Substitutions in a minibinder against an HTH asnC-type domain-containing protein

The target is an HTH asnC-type domain-containing protein from the TACK group.

Target sequence: MRYDLAIMLQDELNLQLLSKLCSGEGLSINLSYLSRKLRRHRNTIRERVRELIKYKVIDRPVYPFLALFKQRPLLIAVYADLPDNEKVTTWLKEDANIFAAFRIREGEYNMMLFELHESLQTYHTWRETIVKVGKIPGRSQRIPSMAVYLSNLLIEKYEPNAPIELIKRNYQEKKVTKLNGCPLDDLSLSILGHLTNGEGISVNENILAKDLGVHRRTVNDRIKKMCDTEIIWKPLCRFPSFFVPPNFILVFSLVEIRKHYEEFLKDVSSDPHVSLAYRISEGRYNLLLFEAHLSLEDYLRWESFYNSKYPECFGSIKNTYLSPNLTISIDQQKVSLGVISERLSATRESGLECDTVASKTYLQKRKRSRRQR

Starting binder: MKTLTLEEAVALVREFRAMMVDAGEDPDDPELPADAGDSVYFGYELEGSDEEFQAEVARLIREL

Co-folded model of the target and the binder:
Amino acid sequence: MRYDLAIMLQDELNLQLLSKLCSGEGLSINLSYLSRKLRRHRNTIRERVRELIKYKVIDRPVYPFLALFKQRPLLIAVYADLPDNEKVTTWLKEDANIFAAFRIREGEYNMMLFELHESLQTYHTWRETIVKVGKIPGRSQRIPSMAVYLSNLLIEKYEPNAPIELIKRNYQEKKVTKLNGCPLDDLSLSILGHLTNGEGISVNENILAKDLGVHRRTVNDRIKKMCDTEIIWKPLCRFPSFFVPPNFILVFSLVEIRKHYEEFLKDVSSDPHVSLAYRISEGRYNLLLFEAHLSLEDYLRWESFYNSKYPECFGSIKNTYLSPNLTISIDQQKVSLGVISERLSATRESGLECDTVASKTYLQKRKRSRRQR
Amino acid sequence: MKTLTLEEAVALVREFRAMMVDAGEDPDDPELPADAGDSVYFGYELEGSDEEFQAEVARLIREL
């Protein structure tokens, strides 16, 4: 039986633990496991993992906060014309609602923003706040944008490691020999395959338990419950720019599937180009895809392949083509940790208000009793 | 992610090792200090250089 998400996210211990897990605190690489699995010395594995992280091919391990999309289900993608100055850049890096920002050159627009909000009302309030109080210019007055409500119940695919097969294929074809300047070989590809799939990552439950003032078994049980209820996923290392490895492009697609919906989704489930897929209802569009491709030409061949395989499958498609190399450097966990922090503050404030009311009521009853005497 | 100074990171390596021993790990295991160091290295950001941190972990290994 699944616990109610709202109840789990009102528990202070759960929120404290969640903040640590989603930040990667207490997570480590299990070098003994990788050494046995790959039949290489621990020191060799250690140095290769450090290289992959140093070159930013992958990030340090974290637990993805999967329930984030339930907490902030409104995705807003915005084409913007923003001043190119430090105040704007600092805001993009620090704002709790902006999870990605790409430098683009799209006619009058110089930036593509991805934002997560709770609702249209909170979005409009936030927008007024950043313009009026933060003195950040509003978006361009004629920004073509889209708003899409996401639901964790409509996730069709969540595979951050899907592009590993693309990297291997392109490595074998000698089309990709480095990622972000880090040379590839068979060992580094094997390490990437394991770490991006959550294999060879360990949690130091004793340290987390000490920090939280509880028994190790409590930490273990709470992590298990949060995984079982889909608050968090398995721990893993991710590519730093969304589910897209260095040297590939991100294709953010809104797709109208007219025919063969279930057949296409079955193919998507095993397609290494697609790391994330959501069923959506946004005008004519009924599927959202996050895709990795080596080039625009490779994307067009991918689209053409499916048009041939499933005639009349695609209606309208709205694509945004983004380079991970043209991003503003934003912590991938920023929005997640912001939501957890907001929930923690709210839980503590509710506790304080409850205690204050009870204390006042008790004192008032004591005063009445003494006066009657 | 929490960011540590070199001094904080080295202190945490010592604490992790002590906790591993308290949990039943062999205090004479030559891999234990390196495993403790890995726990700090992968679980935290370091203010100082990686090379300085690894040198301090190596010094801890020699002390044992």

Every structure and change in binding described here is a computed prediction, not a measurement.

What happens with aspartate in place of the binder's Glu15 and lysine in place of Gln54? Glu15, in helix 1, forms a salt bridge with target Lys210, while Gln54, in helix 3, hydrogen-bonds to and rests against target Arg50. Predicted binding is reduced, and the starting design remains the incumbent. The mutant has no reliable pose. Aspartate may fall short of Lys210, or Arg50 may repel the lysine.

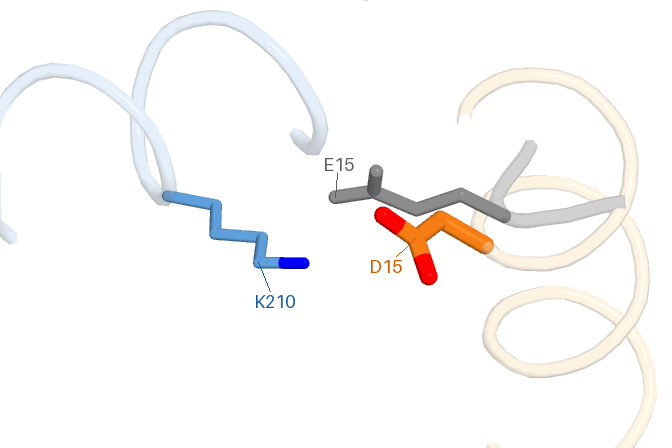
Aspartate in place of Glu15, overlaid on the incumbent's pose near target Lys210, with old side chains gray, new ones orange and target residues blue. These views use one predicted model apiece and draw its polar contacts as dashes; the text follows the consensus of the predictions, so the two can differ.

How does the binder fare with tyrosine in place of Lys2 and methionine in place of Phe42? Lys2, in a loop, only grazes target Glu25, whereas Phe42, in helix 2, sits against target Ile29, Val49, Arg50 and Ile53. The pair is predicted to weaken binding and is dropped. The model cannot place this mutant with confidence. Flexible methionine may fill that largely nonpolar patch less well than a ring.

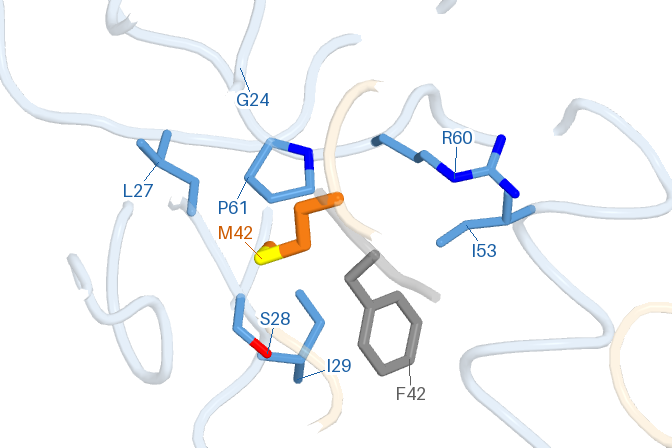
Methionine in place of Phe42, overlaid on the incumbent's pose near target Ile29, Ile53 and Arg60.

What about glutamine in place of Glu31 and proline in place of Asp38, both in helix 2? Glu31 brushes target Arg42. Asp38 lies against target Leu31 and Arg46 and forms salt bridges with Arg46 and Arg50. This mutant underperforms in silico, so the incumbent stays. No dependable pose emerges. Both substitutions remove negative charge near arginines, and proline may also distort the helix.

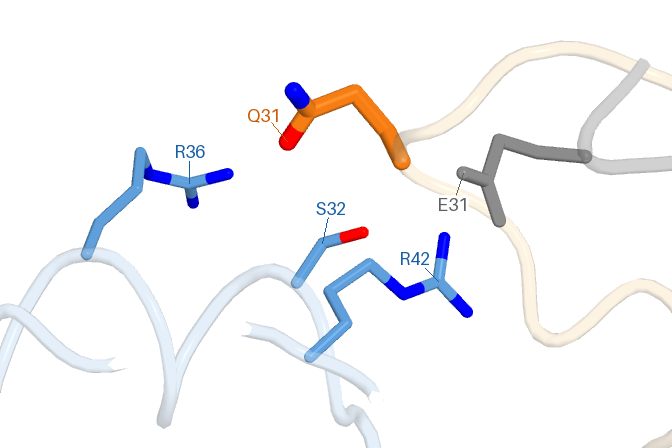
Glutamine in place of Glu31, overlaid on the incumbent's pose near target Ser32, Arg36 and Arg42.

What follows from tryptophan in place of Asp38 and lysine in place of Phe42? The aspartate pairs with target arginines, and the phenylalanine covers the patch around target Ile29. Predicted affinity is lower, and neither substitution is kept. The pose is uncertain, but losing an acid while putting positive charge on a nonpolar patch is a plausible cause.

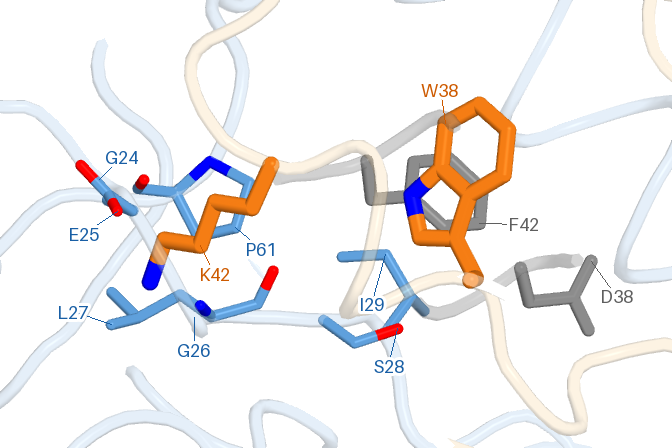
Tryptophan in place of Asp38 and lysine in place of Phe42, overlaid on the incumbent's pose near target Leu27, Ser28 and Ile29.

What is the effect of tryptophan in place of Glu15 and glutamine in place of Asp35? These acids form salt bridges with target Lys210 and Arg42, respectively. Predicted binding is essentially unchanged, and the incumbent holds. Trp15 lies against target Ile207 and Lys210, which the binder's Met19 no longer touches, and Gln35 only skims Arg42. The ring's packing may offset the lost contacts.

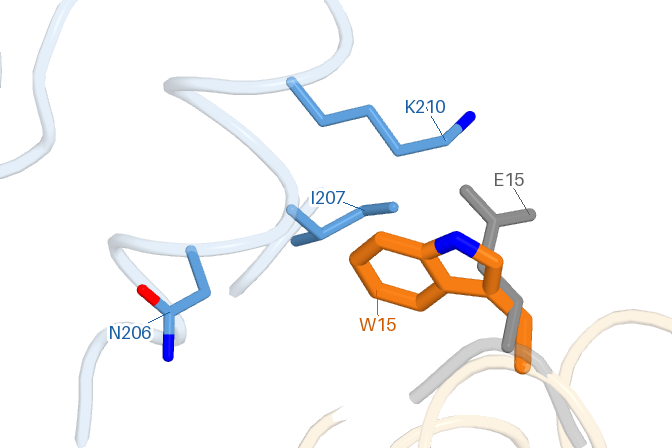
Tryptophan in place of Glu15, with target Asn206, Ile207 and Lys210.

How do aspartate in place of Ala23 and alanine in place of Asp38 play out? Ala23, in helix 1, has no lasting target contact, while Asp38 pairs with target Arg46 and Arg50. Together they are predicted to weaken binding, and the mutant is set aside. It finds no trustworthy pose. Losing Asp38's salt bridges is a likely cause, though the two effects cannot be separated.

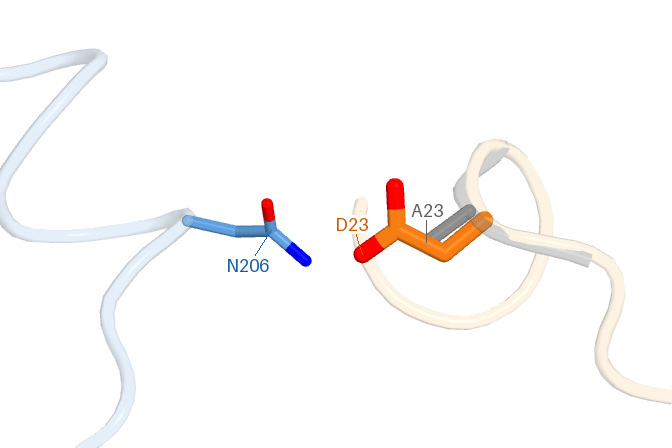
Aspartate in place of Ala23, overlaid on the incumbent's pose near target Asn206.

And asparagine in place of Asp38, with lysine in place of Tyr41? Asp38 supplies its salt bridges, while Tyr41, also in helix 2, leans on target Arg50 and makes a backbone hydrogen bond with target Arg60. Predicted binding is reduced, leaving the incumbent in place. No pose is reliable. Asparagine keeps aspartate's size without its charge, and lysine adds positive charge, probably a poor match for these arginines.

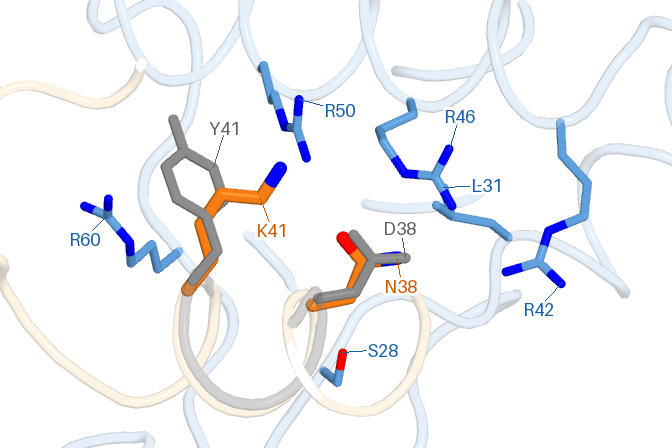
Asparagine in place of Asp38 and lysine in place of Tyr41, overlaid on the incumbent's pose near target Arg46, Arg50 and Arg60.

What comes of aspartate in place of Ala23 with methionine in place of Glu31? Ala23 makes no steady contact, and Glu31 hardly reaches target Arg42. Predicted binding is greatly improved, and this mutant becomes the incumbent. The pose shifts. Asp23 forms a salt bridge with target Arg216, a hydrogen bond with His215 and a backbone hydrogen bond with Arg217, while Met31 rests on Arg42. The binder's Leu12 and Phe16 gain packing against target Lys210, and Phe16 against Asn206, although Met1 and Met19 lose some contacts. Asp23 plausibly anchors helix 1 to a basic patch, but neither substitution is tested alone. Its earlier pairing with Ala38 suggests that any benefit depends on the rest of the interface.

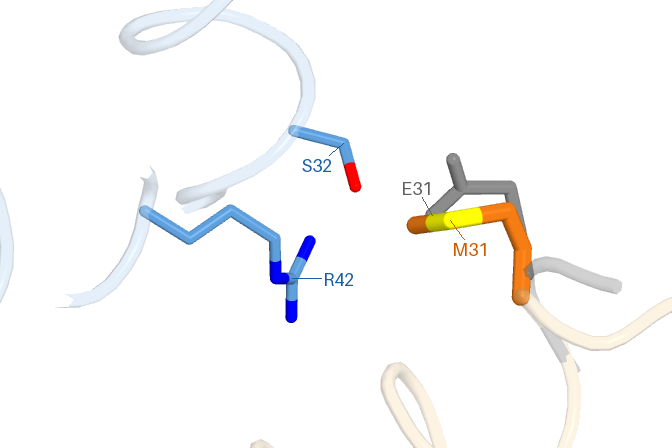
Methionine in place of Glu31, with the old binder overlaid on the new pose near target Ser32 and Arg42.

What happens with glutamine in place of Met31 and glutamate in place of Asp38? Met31 lies on target Arg42. In the shifted pose, Asp38 touches target Leu31 and forms salt bridges with Arg42 and Arg46. Predicted affinity is much lower, so the incumbent stands. The mutant cannot be placed reliably. Glutamate keeps the charge, so side-chain length may matter too, though losing Met31 could also be responsible.

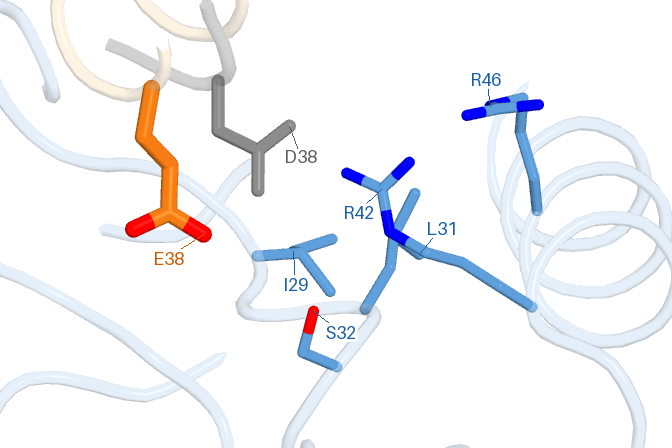
Glutamate in place of Asp38, with target Leu31, Arg42 and Arg46.

How does a mutant do with glycine in place of Ala34 and tyrosine in place of Asp38? Ala34, in helix 2, just brushes target Arg42, and Asp38 pairs with Arg42 and Arg46. It underperforms badly in silico and is discarded. No convincing pose appears. Tyrosine is bulky and uncharged where a small acid sat, and glycine may loosen the helix.

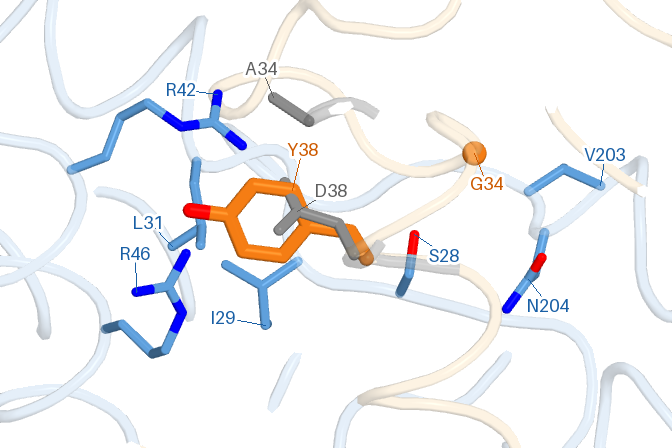
Glycine in place of Ala34 and tyrosine in place of Asp38, overlaid on the incumbent's pose near target Leu31, Arg42 and Arg46.

What about tryptophan in place of Asp38 and glycine in place of Ser39? Next to Asp38 and its arginine partners, Ser39 hydrogen-bonds to target Asn204 and Asn206. Predicted binding is sharply reduced, and the incumbent is retained. The pose is unresolved, perhaps because neither new side chain can reproduce those polar interactions.

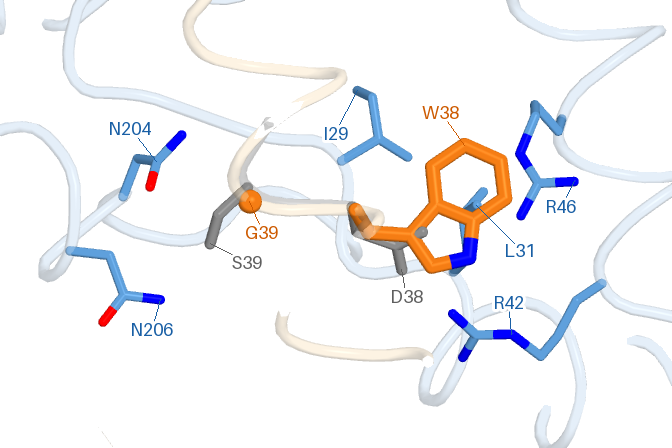
Tryptophan in place of Asp38 and glycine in place of Ser39, overlaid on the incumbent's pose near target Arg42, Arg46, Asn204 and Asn206.

What follows from aspartate in place of Ser39 and glutamate in place of Ala58? Ser39 bonds to target Asn204 and Asn206, while Ala58, in helix 3, has no persistent contact. The pair is predicted to strengthen binding, and both carry forward in a new incumbent. Asp39 hydrogen-bonds to target Ser28 and Asn206 and keeps the backbone bond with Asn204, whereas Glu58 only grazes target Asn43. The binder's Asp23 gains a salt bridge with target Arg217, but Asp38 loses its bridge to Arg46 and Met31 its packing on Arg42. A short carboxylate may fit this polar site well, and added negative charge may suit the basic surface, though neither substitution is isolated.

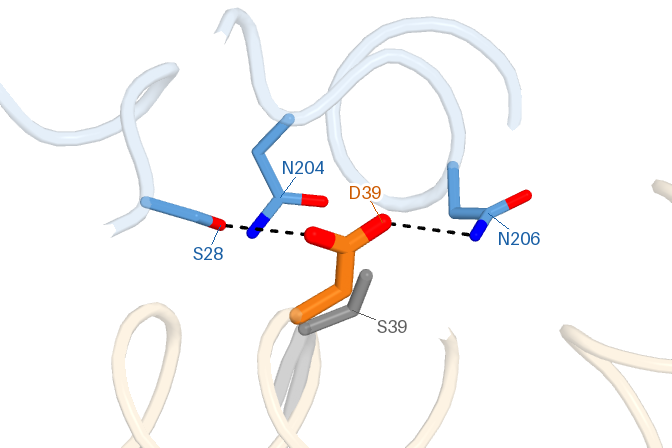
Aspartate in place of Ser39, with target Ser28, Asn204 and Asn206.

What is the effect of arginine in place of Glu15 and valine in place of Asp39? Glu15 pairs with target Lys210, and Asp39 hydrogen-bonds to target Ser28, Asn204 and Asn206. Predicted affinity is far lower, and the incumbent stays. The binder adopts a different pose, with Arg15 forming a salt bridge to target Asp211 and Val39 only skimming Leu27, Ser28, Asn204 and Ile207. Valine's side chain cannot hydrogen-bond, and the new bridge apparently does not compensate.

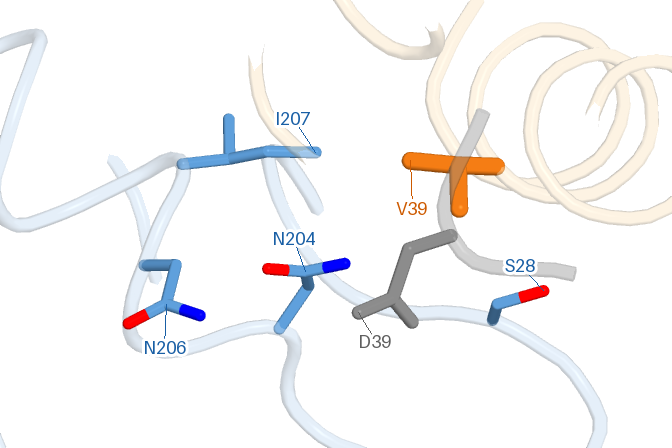
Valine in place of Asp39, with target Ser28, Asn204, Asn206 and Ile207.

How do glutamate in place of Asp39 and methionine in place of Tyr41 fare? Asp39 links target Ser28 with Asn204 and Asn206, and Tyr41 now rests on target Arg46. They are predicted to weaken binding greatly, and neither is kept. Glu39 hydrogen-bonds to Asn206 and to the target backbone at Asn206 and Ile207, but not to Ser28, while Met41 still touches Arg46. The binder's Leu12 and Phe16 lose their packing on target Lys210, and Gln54 its packing on Arg46. The longer acid may nudge the binder out of position, though the local contacts alone do not explain so large a drop.

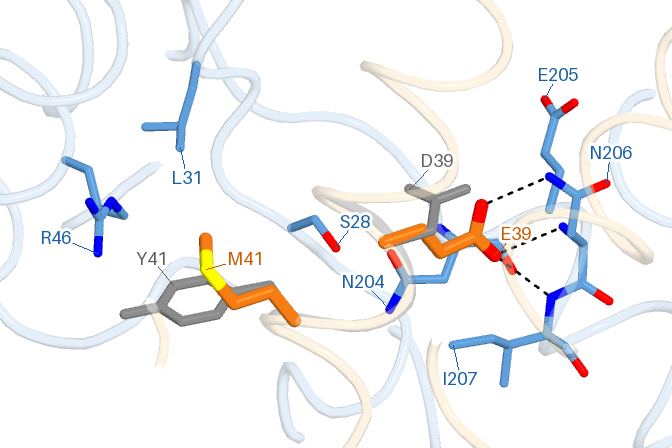
Glutamate in place of Asp39 and methionine in place of Tyr41, with target Ser28, Arg46, Asn206 and Ile207.

The best design overall carries Asp23, Met31, Asp39 and Glu58. It has a confidently modelled interface and far outperforms the starting binder in silico.

Final binder: MKTLTLEEAVALVREFRAMMVDDGEDPDDPMLPADAGDDVYFGYELEGSDEEFQAEVERLIREL

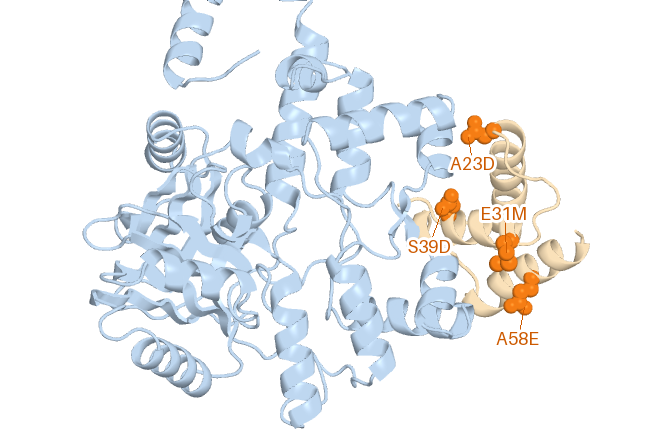
The final complex, with the target pale blue, the binder pale orange and side chains that differ from the start as orange spheres.

What does this target want from a binder? The predictions favor acids facing its basic residues: binder Asp23 at target Arg216 and Arg217, Asp38 at Arg42, Asp50 at Arg50, and Glu15 at Lys210, although the starting pose tolerates a mutant with tryptophan at 15. At binder position 39 they favor a short polar side chain, with aspartate reaching target Ser28 and Asn206.

They also favor nonpolar packing around these charges. The binder's Leu12, Phe16, Met19 and Met20 cover target Asn206, Ile207, Lys210 and Arg216 between them. Binder Phe42 sits on target Ile29 and Leu31, and Tyr41 on Arg46.

The predictions argue against replacing Asp38 or Phe42, putting glycine, valine or glutamate at 39, and adding positive charge along this face. Every mutant that replaces Asp38, even with glutamate, has lower predicted affinity. Because all substitutions come in pairs, each of these preferences remains an inference.